Mutating a nanobody against a bacterial VOC domain protein

A methionine on one of the target's strands stood out at this site, with the starting nanobody's CDR1, CDR2 and framework gathered around it. The target was a bacterial VOC domain-containing protein, possibly just one domain of it. All structures and binding changes here were computed, and none was measured.

Target sequence: MITKMATVAVYVEDQQRAKVFWTEKVGFEVKQEHPMGPNSSWLEVGPAGAQTALVLYPKSMMSNWQEQKASIVFECTEVEKTYETMRANGVVFQGELNKMQWGTYATFQDEDGNSFLLKG

Starting nanobody: QVQLVESGGGLVQPGRSLRLSCAASGYVDIDLASAWYRQAPGKQRELVASIFSNDNTYYADSVKGRFTISRDNGKNTVYLQMNSLKPEDTAVYYCNVIGPRYWGQGTQVTVSS

Predicted structure:
């Protein structure tokens, strides 16, 4: 019986740079970090209290990483405030918030060009 | 719940070989990343060897050339072949898969005359 969705992989060139992006600019916390080699770790980040974490996996350790990407949506409270905070921290968004009847959203990118939907 | 069961340890003389196995029960994809760690009494756990999805491997300097990490995805099992064992290799050996979420009780390796 499946009980939870534990991790989703996000493929990155540099794990430490990605760690800074997700923790300092997006506001996630480190869930786990374990050495796996001289410049490699098992690194998970996510919102405080969330059951699901992102694993920031090195592109150099996954031959077919381009075929492994998932479409990811982050739900947030106070989406306008969250958007402005992330922008002020240096997160690149594709345009402004779009307000629709079903919700308010914007797309942002990490420093490796991965895209994510922020929705409120 | 996923459990990892390490096996294959024992008491051996220096220069001999052992092969450790780490069998994962439950749904675990060992293809992402797997590693062996060891812990001697009074010391911190240290990385021994790791293997990633593309079969890139890393070895601690103290075991390089003597130990080989491998896996069999069909059996959901990770192995550590330990050759030319030295007294300094004496430790409890732990495996993990899919990062540090799951690890077992470990298996004791003792190398002594």
């Amino acid at each position: 019986m499946i009980t939870k969705m534990a991790t989703v992989a996000v493929y990155v060139e540099d794990q430490q740079r990605a760690k800074v992006f997700w923790t300092e600019k997006v506001g996630f916390e480190v869930k786990q970090e374990h050495p796996m080699g001289p410049n490699s770790s098992w690194l998970e980040v996510g919102p405080a209290g969330a059951q699901t974490a992102l694993v920031l996996y090195p592109k150099s350790m996954m031959s077919n990483w381009q075929e492994q990407k998932a479409s990811i949506v982050f739900e947030c409270t106070e989406v306008e405030k969250t958007y402005e905070t992330m922008r002020a921290n240096g997160v690149v968004f594709q345009g402004e918030l779009n307000k629709m009847q079903w919700g308010t959203y914007a797309t942002f990118q990490d420093e490796d060009g991965n895209s994510f939907l922020l929705k409120g | 719940q996923v459990q990892l069961v390490e096996s294959g340890g024992g008491l051996v003389q220096p220069g001999r070989s052992l092969r450790l196995s780490c069998a994962a029960s439950g749904y675990v994809d060992i293809d992402l990343a797997s590693a062996w760690y060891r812990q001697a009494p009074g010391k911190q756990r240290e990385l021994v060897a790791s293997i990633f999805s593309n079969d890139n491997t890393y070895y601690a300097d103290s075991v390089k050339g003597r130990f080989t990490i491998s896996r069999d995805n069909g059996k959901n099992t990770v192995y550590l072949q330990m050759n030319s064992l030295k007294p300094e290799d004496t430790a409890v050996y732990y495996c993990n898969v899919i990062g540090p979420r799951y690890w077992g009780q470990g298996t004791q390796v003792t190398v002594s005359s």

Numbering is sequential along each chain, with no antibody scheme. That methionine was target M36, met by binder A33, L47, S50 and F52. Nearby, CDR1 lay against target W42 and Y57, CDR2 reached target S60 to M62, and binder R101 in CDR3 formed a salt bridge with target E44. Every mutation below was in the binder, and each candidate was built on and compared with the incumbent, the best design so far.

1. S34G and N54G removed two side chains. S34 in CDR1 had grazed target M36, while N54 in CDR2 had hydrogen-bonded to the backbone of target S60 and M61 and rested against M61. With these mutations, predicted binding came out weaker than the incumbent's. No reliable pose emerged, but two extra glycines may have loosened the loops.

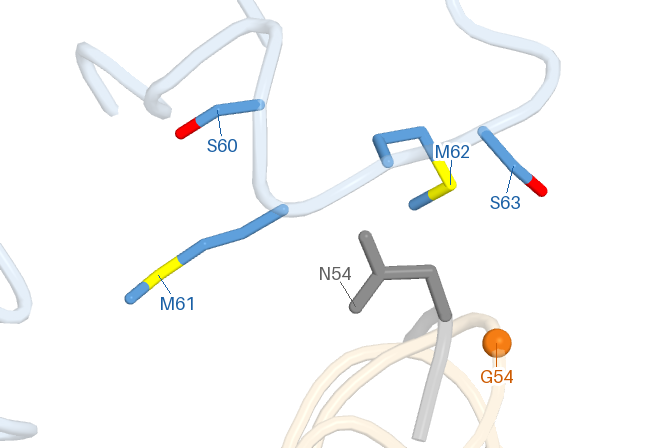
N54G near target S60 to S63, with the old side chain gray, the new one orange and target residues blue. Dashes in these pictures mark polar contacts in a single prediction; the text counts only contacts that most of the models share.

2. F52L and Y58V shrank two CDR2 aromatics. F52 had sat against target M36 and M61, and Y58 against target G37 and P38. Applied to the incumbent, the pair strongly disfavored binding in the model. The complex could not be placed with confidence; smaller aliphatic groups probably covered less than the rings had.

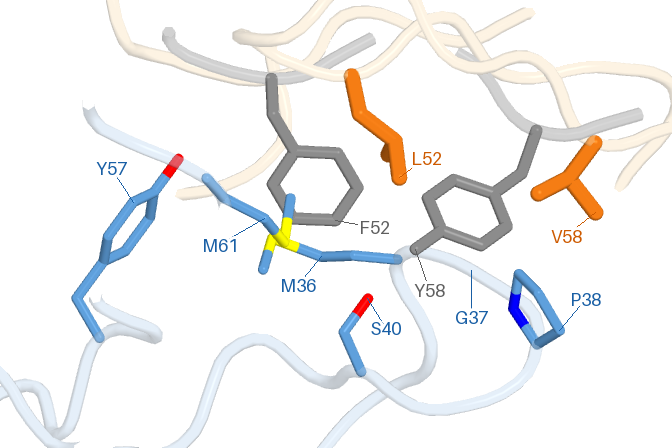
F52L and Y58V beside target M36, G37, P38 and M61.

3. L32M and S53Q lengthened two side chains. L32 in CDR1 had leaned on target W42 and Y57, S53 in CDR2 on target M62, and both had backbone hydrogen bonds to Y57. Following these mutations, the nanobody was expected to bind more tightly, and it became the incumbent. The old contacts survived, M32 also reached target M62, and Q53 hydrogen-bonded to the backbone of target S63. Extra reach from either flexible side chain could explain the gain.

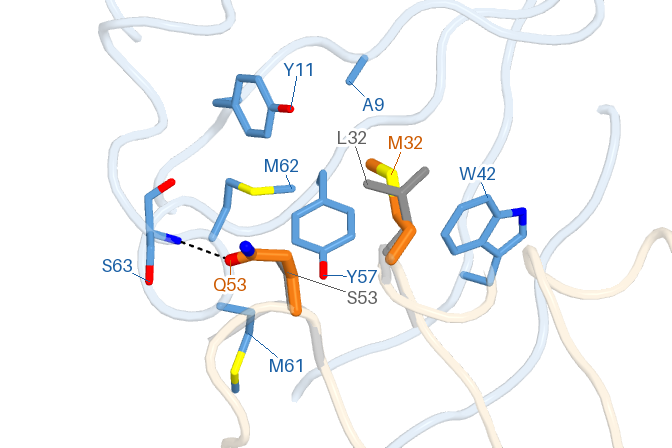
L32M and S53Q among target W42, Y57, M62 and S63.

4. F52L returned with G99D and P100T in CDR3. F52 had contacted target M36 and M61, G99 had brushed target W42, and P100 had lain against target Q32, H34 and W42. Predicted binding after these mutations was much weaker. No dependable pose resulted, though losing the ring or adding an acid in the region of target E44 could have hurt.

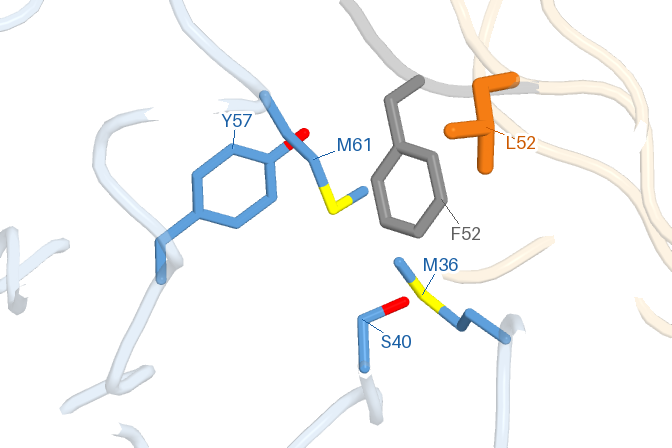
F52L with target M36, S40, Y57 and M61.

5. Next came F52N, N56Y and P100L. F52 had covered target M36 and M61, and P100 target Q32, H34 and W42. N56 in CDR2 had touched target M61 and hydrogen-bonded to the backbone of target S60. The takeaway was that computed binding deteriorated sharply. The pose was uncertain, but a small polar amide seemed a poor partner for two methionines.

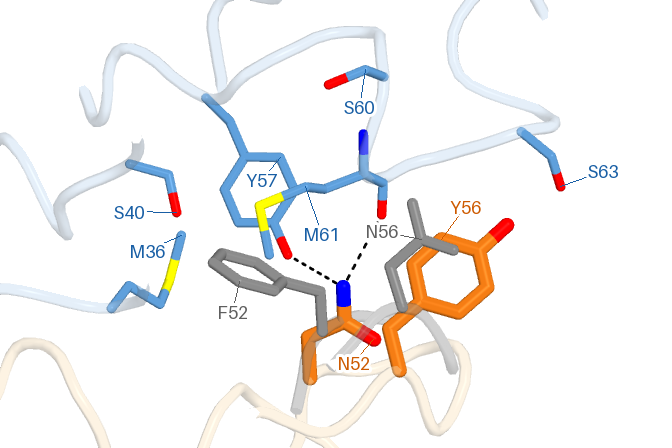
F52N and N56Y near target M36, S60 and M61.

6. Y58V was paired with G99Y. Y58 had spanned target G37 and P38, and G99 had only skimmed target W42. Following these mutations, modelled binding was reduced. V58 kept G37 but missed P38, Y99 found target A6, and binder P100 lost target Q32. The new contact apparently did not repay those losses.

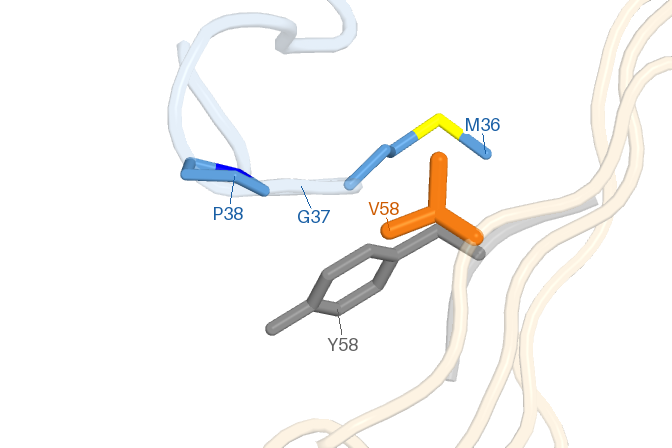
Y58V next to target M36, G37 and P38.

7. A35W and Q53H introduced rings. A35 in CDR1 had just reached target M36, while Q53 had engaged target Y57, M62 and S63. With these mutations, predicted binding came out far weaker than the incumbent's. There was no trustworthy pose. Tryptophan may have overfilled an alanine-sized space, or histidine may have missed the S63 hydrogen bond.

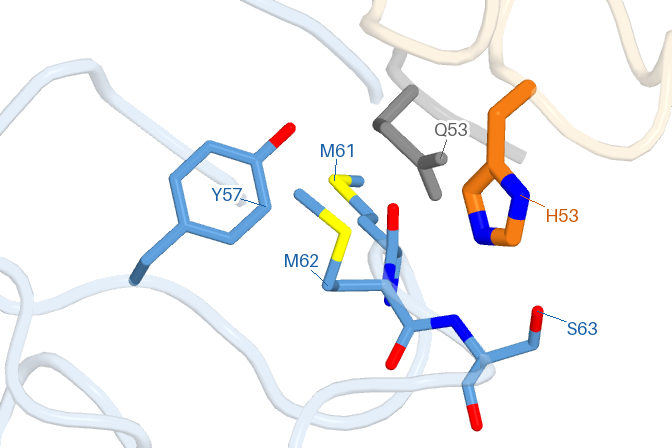
Q53H beside target Y57, M62 and S63.

8. This candidate combined Y27L in CDR1 with I98N and P100L in CDR3. Y27 had made no lasting target contact, I98 by now only grazed target W42, and P100 had rested on target Q32, H34 and W42. Applied to the incumbent, the trio favored binding in the model and was carried forward. L27 stayed clear, N98 skimmed target W42, and L100 merely brushed target Q32. Binder M32 lost target M62, but G99 gained a backbone hydrogen bond to target Q32, and binder R101 no longer sat near the like-charged target K4. Removing proline may have let CDR3 settle differently, although no mutation was tested alone.

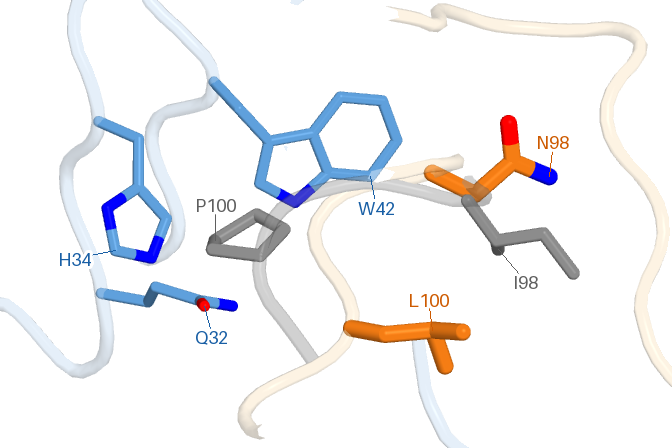
P100L and I98N with target Q32, H34 and W42.

9. Q53R came with the reversion L100P. Q53 had contacted target Y57 and M62 and hydrogen-bonded to the backbone of target S63; L100 had lightly touched target Q32. Following these mutations, the nanobody was expected to bind much less tightly. R53 kept Y57 and M62 but lost the S63 bond, and P100 only grazed target Q32 and H34. Binder M32 and N98 gained packing on target M62 and W42, respectively, so the missing bond or a stiffer loop presumably mattered more.

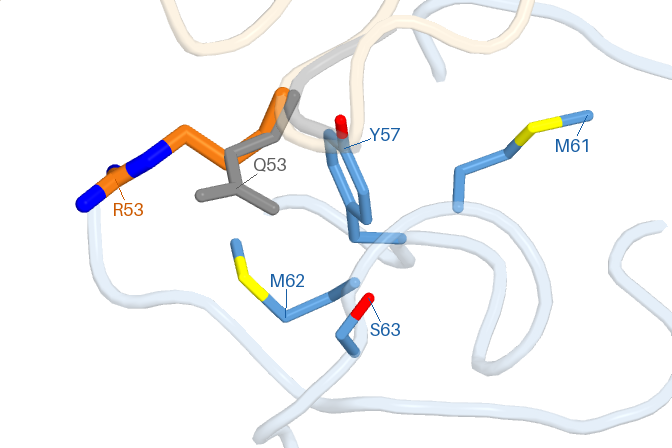
Q53R near target Y57, M62 and S63.

10. F52D and Q53T altered neighbors in CDR2, where F52 had met target M36 and M61, and Q53 target Y57, M62 and S63. Computed binding after these mutations was far weaker. No convincing pose was found. Burying a carboxylate against methionines would be costly, and threonine was probably too short to reach S63.

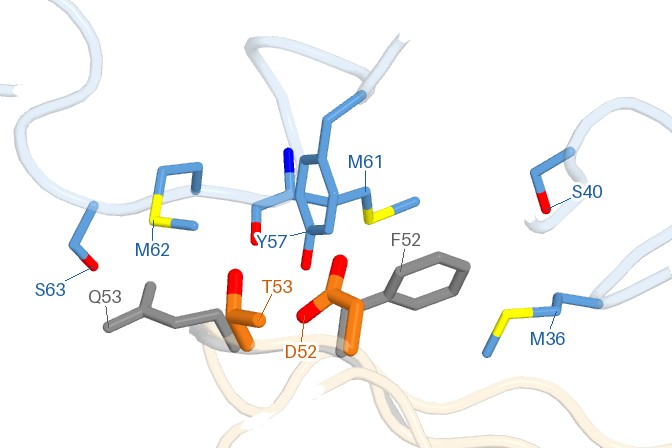
Q53T and F52D, laid onto the earlier design's pose, with target M36, M61, M62 and S63.

11. M32W and Q53W installed two tryptophans. M32 had lain against target W42 and Y57, and Q53 had bridged target Y57, M62 and S63. The takeaway here was a steep fall in predicted binding. The arrangement remained unresolved, but two bulky rings directed at the same patch could easily have crowded it.

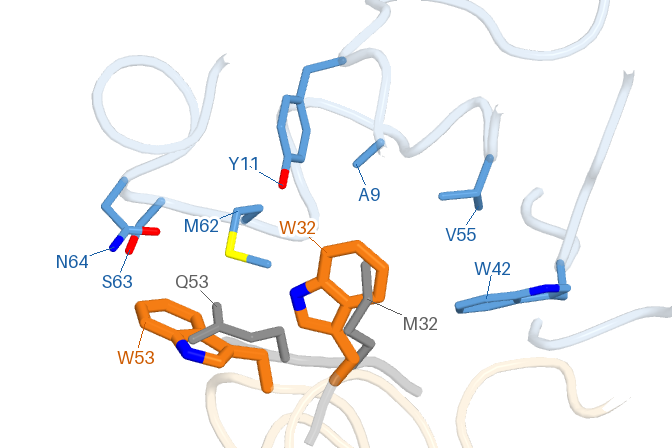
M32W and Q53W among target Y11, W42, V55, M62 and S63.

12. S50A and L100S trimmed two side chains. S50 in CDR2 had touched target M36 and hydrogen-bonded to its backbone, while L100 had skimmed target Q32. Following these mutations, modelled binding was enhanced, making this the incumbent. A50 kept the M36 packing without the hydrogen bond, and S100 still grazed Q32. Binder L47 picked up target P35, and binder F52 target S40. Alanine may have allowed a snugger nonpolar fit, or serine may have better suited a largely unengaged loop position.

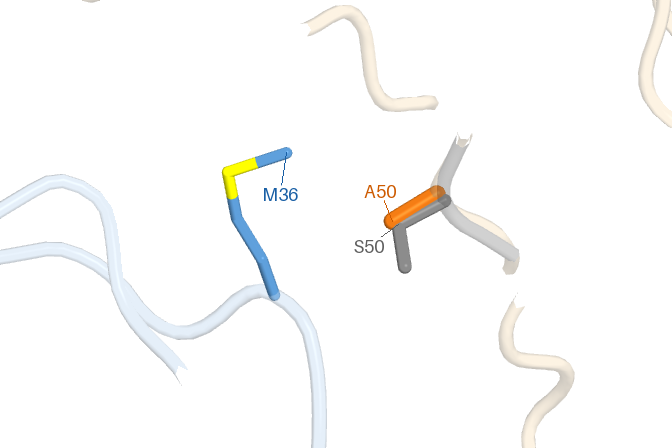
S50A against target M36.

13. N54Y and Y58W enlarged two CDR2 residues. N54 had hydrogen-bonded to the backbone of target S60 and M61, and Y58 had covered target G37 and P38. With these mutations, predicted binding came out much weaker than the incumbent's. No firm pose was obtained. Since N54G had also been in a losing candidate, the compact amide may have mattered.

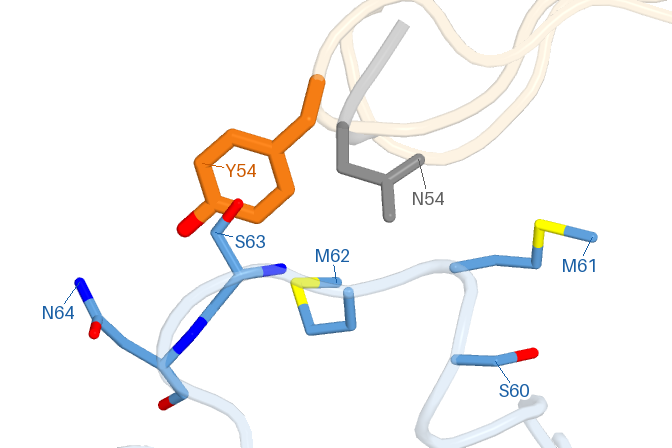
N54Y, laid onto the earlier design's pose, beside target S60 to N64.

14. S34G, I51L and G99Y touched all three CDRs. S34 and I51 had each brushed target M36, and G99 had made the backbone hydrogen bond to target Q32. Applied to the incumbent, the set heavily disfavored computed binding. With no reliable pose, the contacts offered no explanation, though tyrosine might have disturbed a backbone shape that glycine allowed.

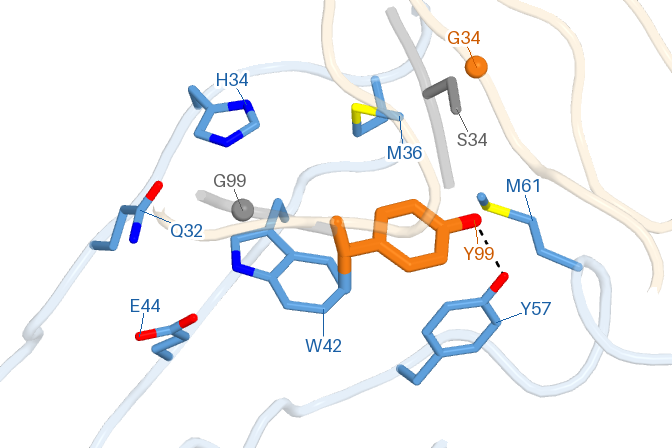
G99Y and S34G near target Q32, H34, M36 and W42.

15. G99P and S100V changed adjacent CDR3 residues. G99 had hydrogen-bonded to target Q32, which S100 had only grazed. Following these mutations, the nanobody was expected to bind far less tightly. P99 rested on target W42 without the Q32 bond, and V100 made no persistent contact. Proline restricts the backbone and lacks an amide hydrogen, either of which could have cost that bond.

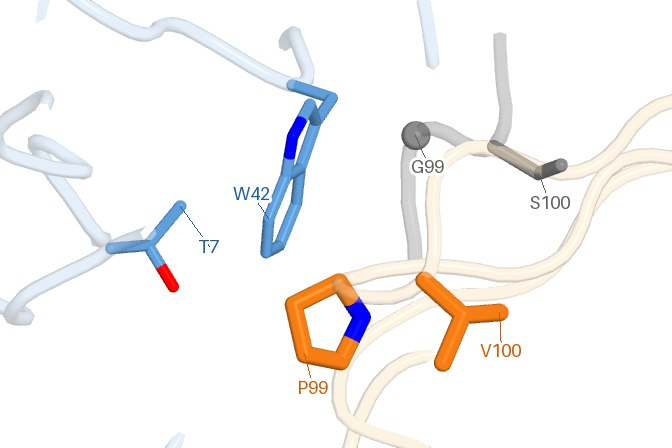
G99P and S100V with target T7 and W42, the old binder laid onto the new pose.

16. M32Y was combined with S100P. M32 had lately contacted target W42, Y57 and M62, and S100 had skimmed target Q32. Predicted binding after these mutations was much weaker. Y32 kept those contacts and added target V55, while P100 settled against target Q32, H34 and W42. However, binder L47 lost target P35, and G99 lost its bond to target Q32. The added packing seemingly came at the expense of fit elsewhere.

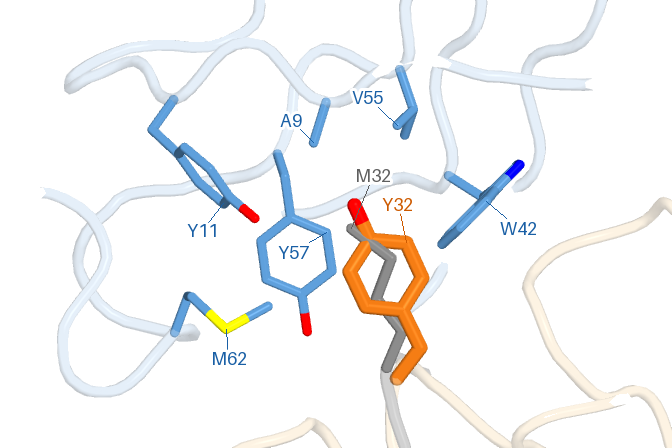
M32Y among target W42, V55, Y57 and M62.

17. G99W and R101L made CDR3 more hydrophobic. G99 had hydrogen-bonded to target Q32, and R101 had leaned on Q32 while pairing with target E44. The takeaway was that modelled binding deteriorated badly. The pose was unreliable, but leucine could not form the salt bridge, and tryptophan may have been too bulky.

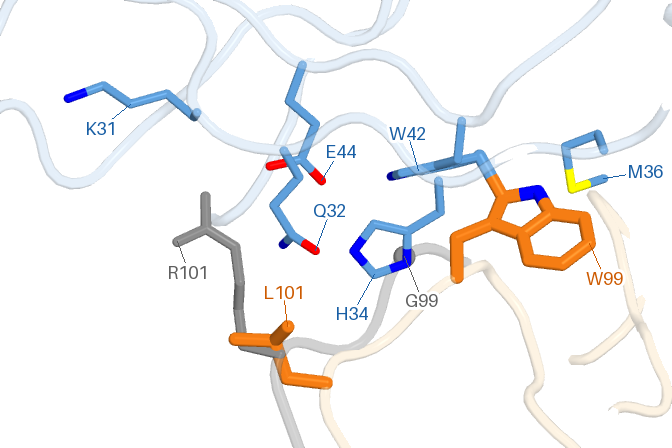
G99W and R101L near target Q32, W42 and E44.

18. M32F, Y58V and R101D came together. M32 had met target W42, Y57 and M62, Y58 target G37 and P38, and R101 target Q32 and E44. Following these mutations, computed binding was greatly reduced. F32 added target V55, V58 again missed P38, and binder F52 lost target S40. D101 hydrogen-bonded to Q32 but gave up the salt bridge, and reversing the charge near E44 probably contributed.

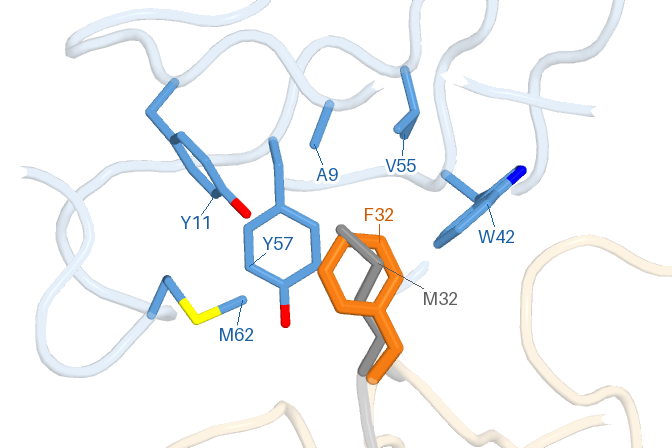
M32F with target W42, V55, Y57 and M62.

19. F52L was paired with N96Q. F52 had contacted target M36, S40 and M61, whereas N96 in CDR3 had no regular partner. With these mutations, predicted binding came out far weaker than the incumbent's. L52 retained only M61, and Q96 just brushed target Q32. Leucine's shorter reach was the likelier cause, consistent with the other candidates lacking this ring.

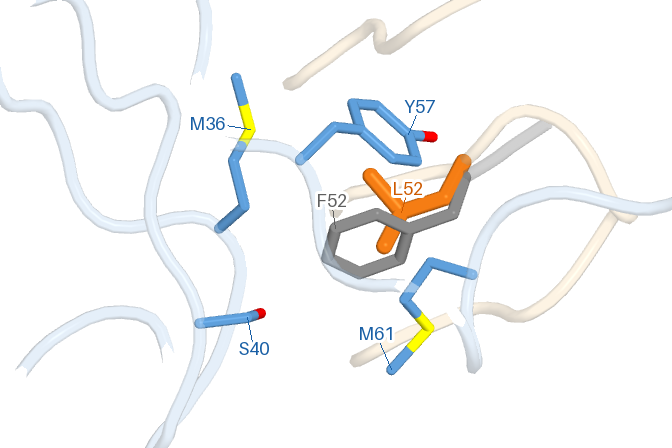
F52L beside target M36, S40 and M61.

The best design overall was candidate 12, carrying Y27L, L32M, S50A, S53Q, I98N and P100S relative to the start. It was predicted to bind far better than the starting nanobody, with moderate confidence in the interface.

Final nanobody: QVQLVESGGGLVQPGRSLRLSCAASGLVDIDMASAWYRQAPGKQRELVAAIFQNDNTYYADSVKGRFTISRDNGKNTVYLQMNSLKPEDTAVYYCNVNGSRYWGQGTQVTVSS

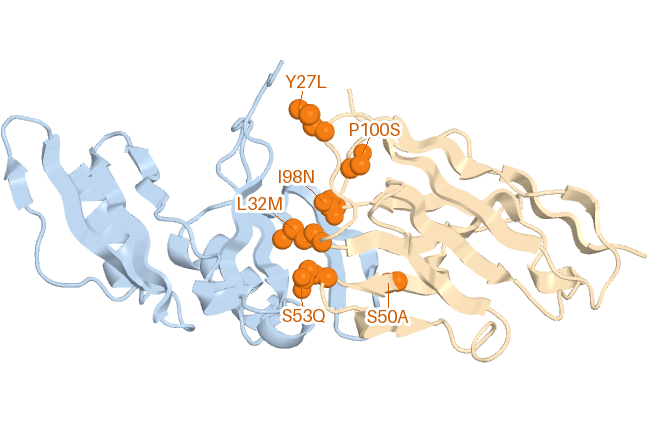
The whole final complex, target pale blue and binder pale orange, with side chains that differ from the start as orange spheres.

Mutations always came in groups, so the preferences at each position remain inferences. The predictions favored a nonpolar cradle for target M36, built from binder A33, L47, A50 and F52, with the phenylalanine also reaching target S40 and M61. Binder Y37 held target P35, and Y58 covered target G37 and P38. Against target W42, Y57 and M62, they favored a flexible methionine at binder position 32.

Polar contacts completed the preferred interface: binder Q53 and N54 to the target backbone between S60 and S63, the G99 backbone to target Q32, and positively charged R101 to target E44. Serine at binder position 100 accompanied the best result.

The predictions argued against replacing binder F52, Y58, N54, G99 or R101, putting aromatics at 32 or 53, and restoring proline at 100. They favored keeping this mix of methionine packing and backbone hydrogen bonds over adding bulk for extra contacts.